# Nanobody mutations at the surface of a MarR family regulator

Target, a MarR family transcriptional regulator from Natrialbaceae: MMEQAHADAEISHLPTEIKSPQGKLVYLSLDATGGATVDELGELLAMKKISILSVLNSLSTQNLIEKQDTEYSLCN

Starting nanobody (VHH): QLQLVESGGGLVQAGGSMRLSCAASGSVSTPLMGWHRQAPGKQRELVAAIVGGFTNYDDSVKGRFTISRDNTKNTVYLQMNSLKVEDTAVYYCARSERYSPRTFYWGQGTQVTVSS

The predicted pose of the binder on its target:
Amino acid sequence: MMEQAHADAEISHLPTEIKSPQGKLVYLSLDATGGATVDELGELLAMKKISILSVLNSLSTQNLIEKQDTEYSLCN
Amino acid sequence: QLQLVESGGGLVQAGGSMRLSCAASGSVSTPLMGWHRQAPGKQRELVAAIVGGFTNYDDSVKGRFTISRDNTKNTVYLQMNSLKVEDTAVYYCARSERYSPRTFYWGQGTQVTVSS
């Protein structure tokens, strides 16, 4: 099955544990920016703040992201 | 240096369609891009975002607007259907820089005017 293609086949950075489209959006945004606050993610993604917080909590529970102060970034 | 150039705006009657384009110059792939709009007297609002082939839309445009991109041309599009007078605004495309300090680049904007 073929995922939506990107130039240069950039599909290798999306963990299979992330099931929801909003989870994928947030994760890839943190990869692209190198880290972001909740407010910054709201400005980047057209997502409500409550949805962003829910997704961030889920990703953090899966050990895929970490929080330092107000900024979230990918683990490692 | 990255530059973003929006085009495709103009005057259209309500119910009509219009396609906006945003060409990025300079560096290569732009993994996160979006379309924002600012109506007179209102704050700029994000209407559509695209990251790695995944999209999201503000509720006000969902089902009517489609963001897409052609990475071979380094271009992002906004297809706007079923336009309403309330969609009248200056439309800006925006992107973030990959693996750099959090920098958000904006174009100069293109006017979309929807007449009744």

The site is largely helical. In the starting design, binder V51 and F54 in CDR2 cover a patch formed by target L14, K24, L25 and L28, while binder L32, L46 and F104 gather around target L44. In CDR3, R98 forms salt bridges with target E10 and D31, and R102 with target E40 and E71.

Numbering is sequential along each chain and follows no antibody scheme. All structures and mutation effects are inferred from computational predictions rather than measured.

## F54Y

Computed binding is essentially unchanged by F54Y. Although the pose shifts, tyrosine meets target L14, K24 and L28 as phenylalanine does, suggesting that the hydroxyl adds little to the ring's packing. The starting design remains the running best.

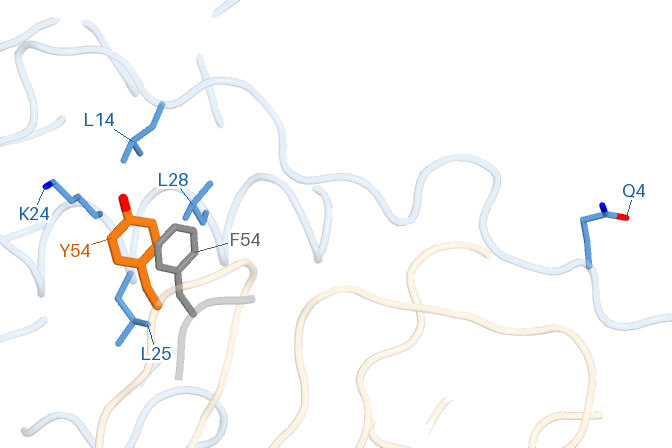
F54Y with target Q4, L14, K24, L25 and L28, showing the old side chain in gray, the new one in orange and target residues in blue. These views use one predicted model apiece and draw its polar contacts as dashes; the description keeps to bonds found in a majority of the models.

## E97Y

With E97Y in CDR3, computed binding stays about level. The glutamate only grazes target A32 and T33, and the larger tyrosine finds no lasting partner. E97 is retained.

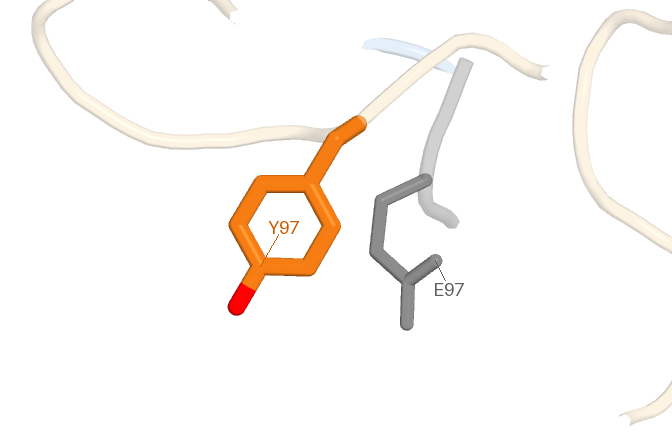
E97Y, with no target residue near enough to draw.

## G53E

G53E in CDR2 makes little difference to computed binding. A faint contact with target Q4 disappears. Elsewhere, binder L32 reaches target L45, and binder Y99 engages target T33 and G34, without a net benefit. Glycine stays.

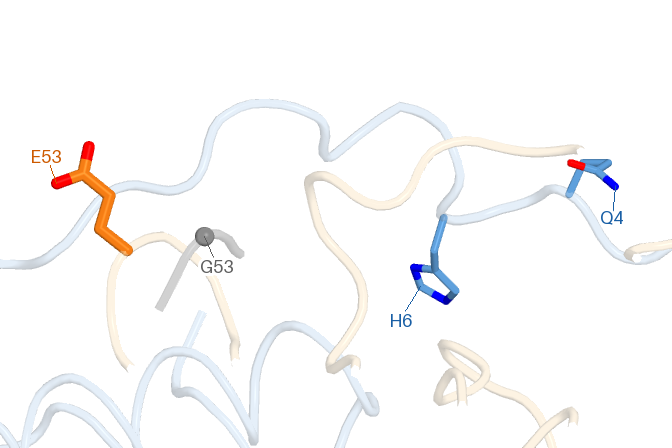
G53E beside target Q4 and H6.

## N56S

Computed binding goes up with N56S in CDR2. Asparagine rests against target L25 and hydrogen-bonds to the backbone of L45 and A46, whereas serine only brushes L25 and A46. These reduced contacts do not explain the gain, though a smaller side chain may fit more easily. This candidate becomes the running best.

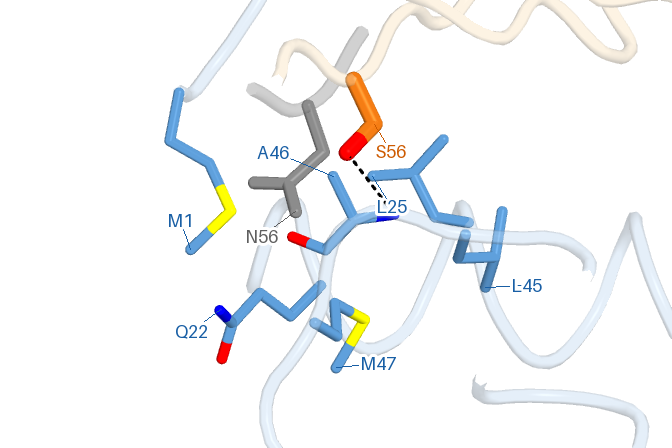
N56S among target L25, L45, A46 and M47.

## S96N

S96N leaves computed binding about where it was. Both polar side chains make only glancing contact with target A32 and T33 from this CDR3 position, and the mutation is not adopted.

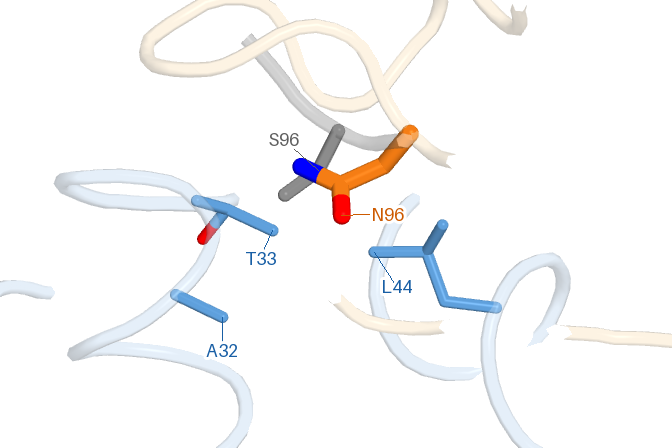
S96N near target A32, T33 and L44.

## Y99G

Y99G sends computed binding up and is carried forward. Tyrosine and glycine each just skim target T33, so the ring appears dispensable. Glycine may let CDR3 take a more suitable backbone shape, although the contacts alone do not establish this.

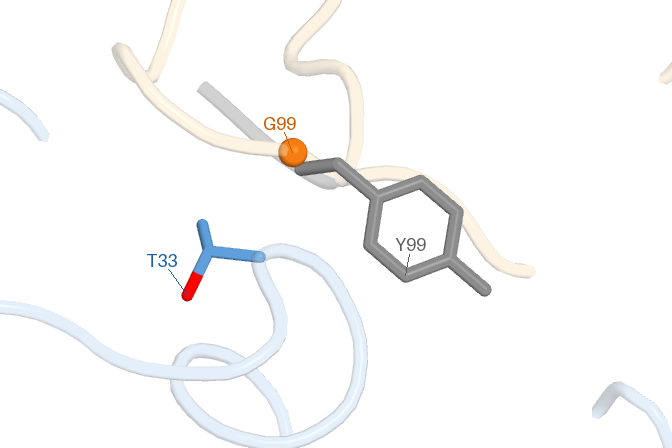
Y99G next to target T33.

## V51I

With V51I, computed binding goes down sharply. Either side chain sits against target L28, and binder R102 gains contact with target T33. Isoleucine is only a methylene larger, and nothing in these contacts accounts for so large a loss. The candidate is set aside.

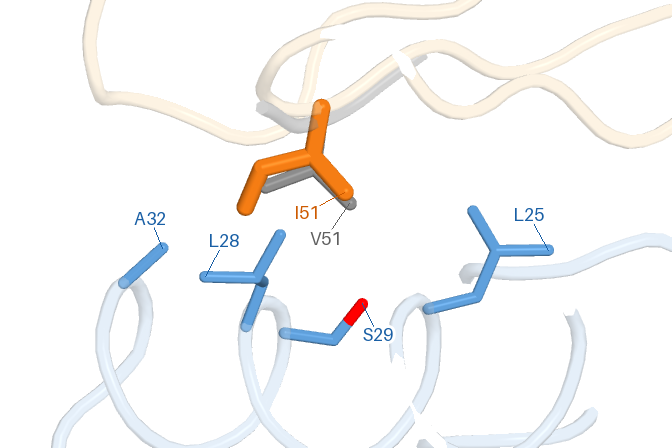
V51I facing target L25, L28, S29 and A32.

## G53E on the N56S and Y99G background

Computed binding goes down when G53E is made on this running best. Neither residue holds a contact with the target, so any cause is probably indirect, perhaps involving loop shape or charge in a way that depends on the background. G53 is kept.

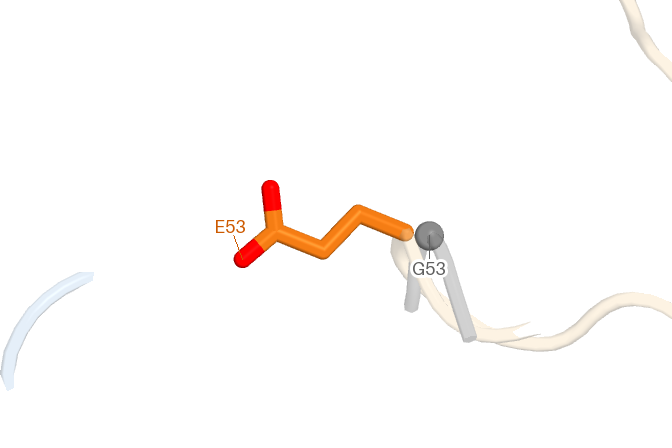
G53E, with no target residue within drawing range.

## F54W

F54W holds computed binding roughly steady. The larger ring keeps target K24 and L28, gives up L14, and reaches P21 and L25. This patch seems to accept different aromatic rings with little preference, and F54 stays.

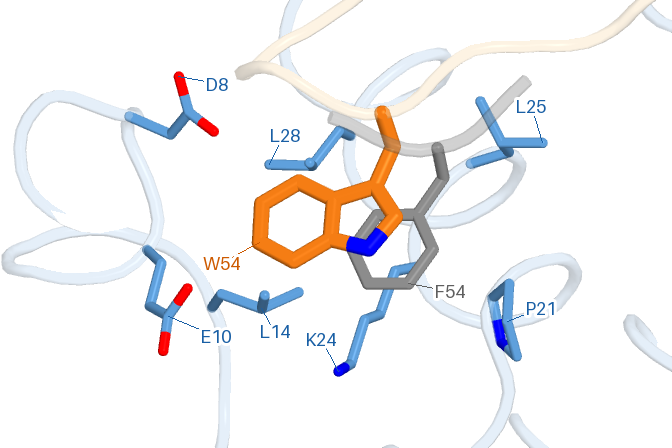
F54W against target L14, P21, K24, L25 and L28.

## R98K

R98K brings computed binding down. Lysine preserves arginine's hydrogen bond to the target D31 backbone and its contact with T33, adding a salt bridge to D31 and packing against A32 and G34. Binder A49 and R102 also gain contacts. The loss is unexplained by these additions, but suggests that positive charge alone cannot replace arginine, which is retained.

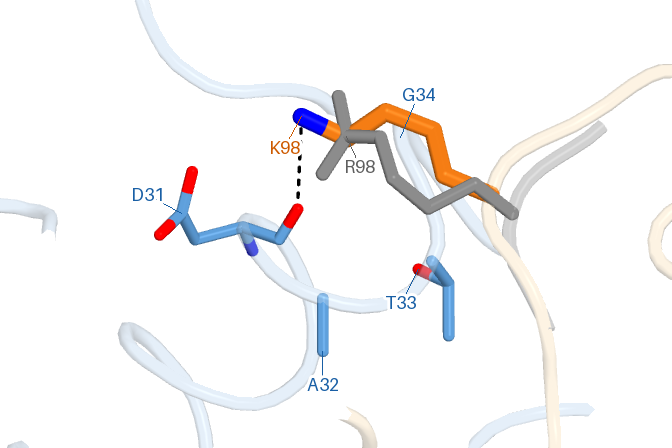
R98K alongside target D31, A32, T33 and G34.

## G52A

Computed binding goes far down with G52A. Glycine lightly touches target L28, while alanine lies against target E10. Even a methyl group may crowd this part of CDR2, or the loop may need backbone angles that favor glycine. The mutation is discarded.

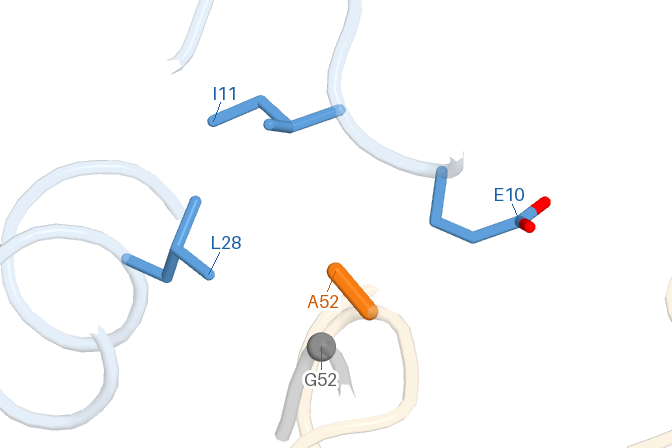
G52A near target E10, I11 and L28.

## S29G

For S29G in the binder's CDR1, computed binding goes down. Neither residue consistently touches the target, and the gains elsewhere, binder A49 on target L45 and binder R98 pairing with target D31, do not explain the decline. Glycine may loosen the loop. Serine remains.

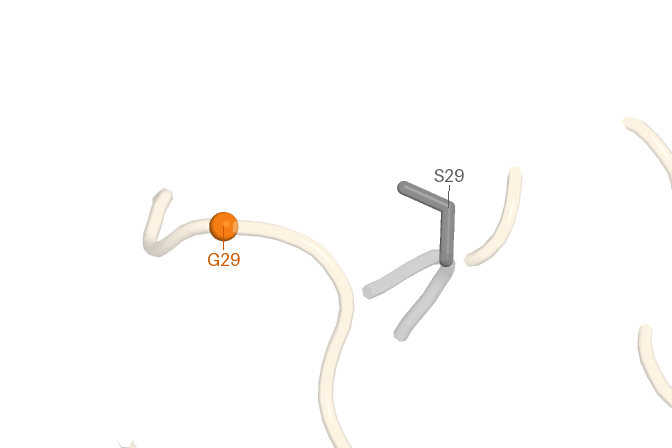
S29G, with the old binder laid onto the new pose and no target residue close enough to show.

## R102T

R102T moves computed binding up. Arginine contacts target G35, A36 and E40, hydrogen-bonding to the G35 backbone and forming a salt bridge with E71. Threonine instead rests on target E40 and E43, and neighboring binder P101 now packs against target T33, E40 and L44. The shorter side chain may let CDR3 settle more snugly, outweighing the lost salt bridge. This is the new running best.

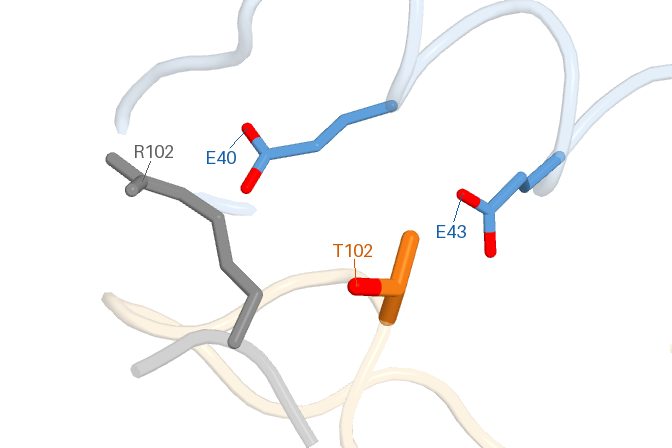
R102T with target E40 and E43, the old binder laid onto the new pose.

## R98E and T102R

Together, R98E and T102R take computed binding down. E98 loses arginine's hydrogen bonds to the backbone of target D31 and A32, and puts a negative charge near D31. R102 forms a salt bridge with target E40, but binder P101 leaves target L44 and binder V51 leaves target S29. Either mutation could contribute, and neither is kept.

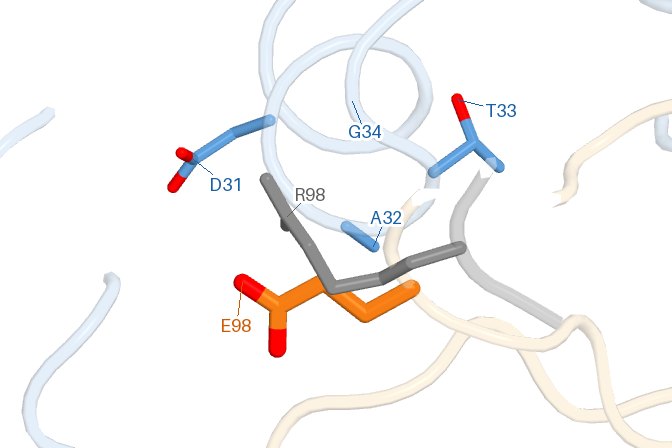
R98E beside target D31, A32, T33 and G34.

## V51I and S96N

Computed binding goes up when V51I and S96N are combined, and both enter the running best. I51 keeps target L28 but loses S29, while N96 only skims target A32, T33 and L44. Binder S56 moves its hydrogen bond from the backbone of target A46 to that of L45. Binder R98 exchanges its hydrogen bonds to the target backbone for a salt bridge with D31.

Neither mutation helps alone on earlier backgrounds, where V51I is strongly unfavorable. The difference may come from their pairing or from the intervening R102T, so neither can be given the credit.

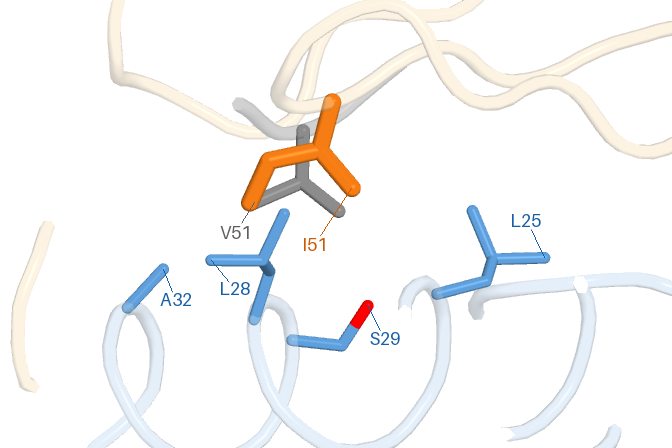
V51I with target L25, L28, S29 and A32.

## I51M and F104L

The pair I51M and F104L sends computed binding down. Methionine keeps target L28 and extends to A32, but leucine scarcely reaches target L44, against which the phenyl ring packs. Binder S56 also loses packing on target L45, despite gains elsewhere. Poorer coverage by residue 104 is a plausible cause, though the two mutations are not separated. Both are dropped.

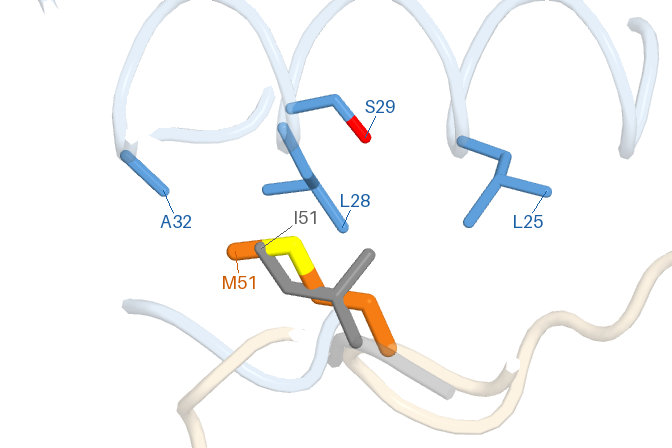
I51M near target L25, L28, S29 and A32.

## P101H

P101H drives computed binding steeply down. Histidine retains proline's contacts with target T33, A36 and E40, and adds hydrogen bonds to E40 and the G35 backbone. However, binder R98 loses its packing on target A32, and binder T102 on target E40. Proline's rigid ring may position the surrounding loop, and it stays.

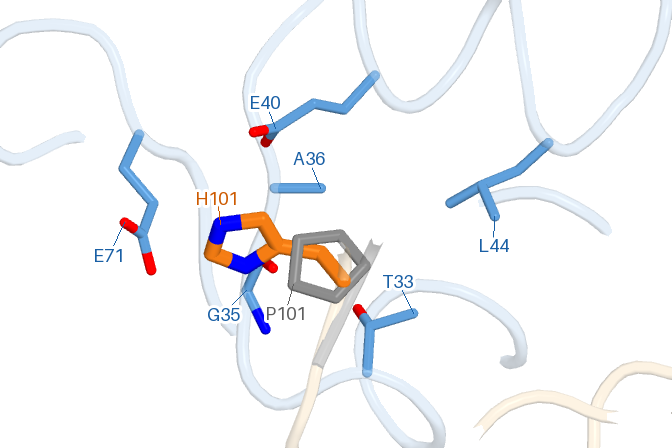
P101H among target T33, G35, A36 and E40.

## G99D

With G99D, computed binding goes down. The main-chain hydrogen bond to target A32 survives, but binder R98 loses its salt bridge with target D31. Aspartate may disturb that pairing or, like tyrosine, restrict the loop's shape. The running best keeps glycine.

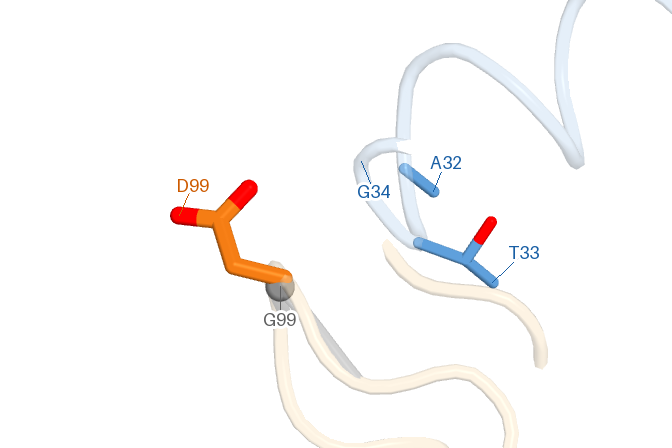
G99D next to target A32, T33 and G34.

## S100N

Computed binding hardly moves with S100N. This CDR3 residue bonds to target T33 backbone to backbone in both versions, which probably makes the side-chain exchange unimportant. S100 is retained.

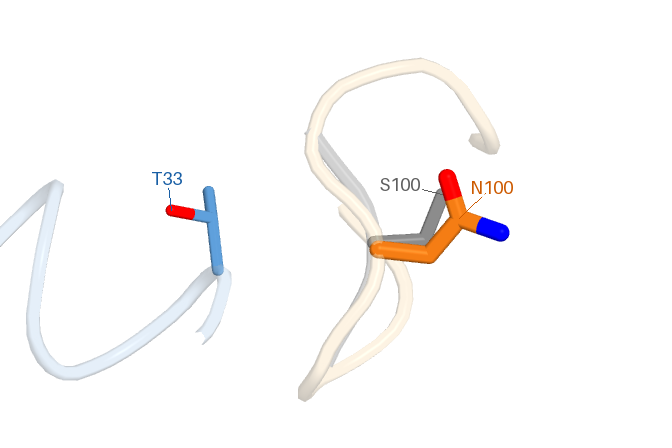
S100N beside target T33.

## The design with V51I, N56S, S96N, Y99G and R102T

Overall best design: QLQLVESGGGLVQAGGSMRLSCAASGSVSTPLMGWHRQAPGKQRELVAAIIGGFTSYDDSVKGRFTISRDNTKNTVYLQMNSLKVEDTAVYYCARNERGSPTTFYWGQGTQVTVSS

Its computed binding is far above that of the starting nanobody, and its interface is predicted with confidence.

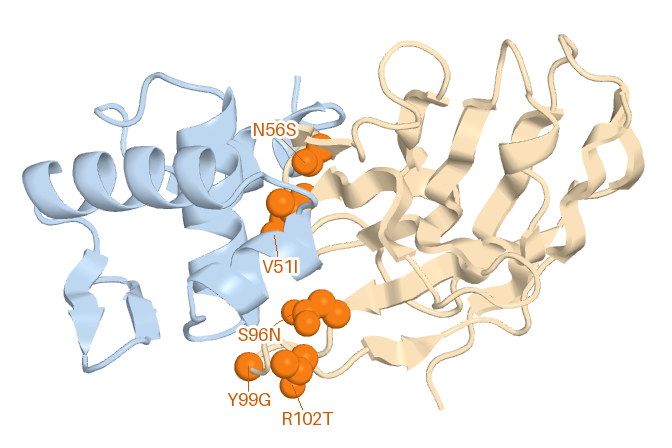
The final complex, with the target in pale blue, the binder in pale orange and side chains that differ from the start as orange spheres.

## What the predictions favor

The predictions favor hydrophobic cover for the target's leucines. Binder I51 rests on target L28, and binder F54 spans target L14, K24, L25 and L28, with tyrosine or tryptophan serving about equally. The choice of valine or isoleucine at 51 depends on the background. Binder L32 and F104 cover target L44, and framework L46 meets target L45 and A46. Nearby, a small polar S56 hydrogen-bonds to the target L45 backbone, while framework D59 pairs with target K48.

In CDR3, the favored sequence follows the target's backbone. R98 pairs with target D31, and G99 and S100 make main-chain hydrogen bonds to target A32 and T33, respectively. A rigid P101 and a compact T102 then pack against target E40.

The predictions argue against replacing the binder's glycines at 52, 53 and 99 with the larger residues tried, and against glycine at 29, lysine at 98 or histidine at 101. R98E with T102R and I51M with F104L are disfavored as pairs. Extra hydrogen bonds or salt bridges do not reliably raise computed binding here, and preserving the fit of the loops appears to matter more.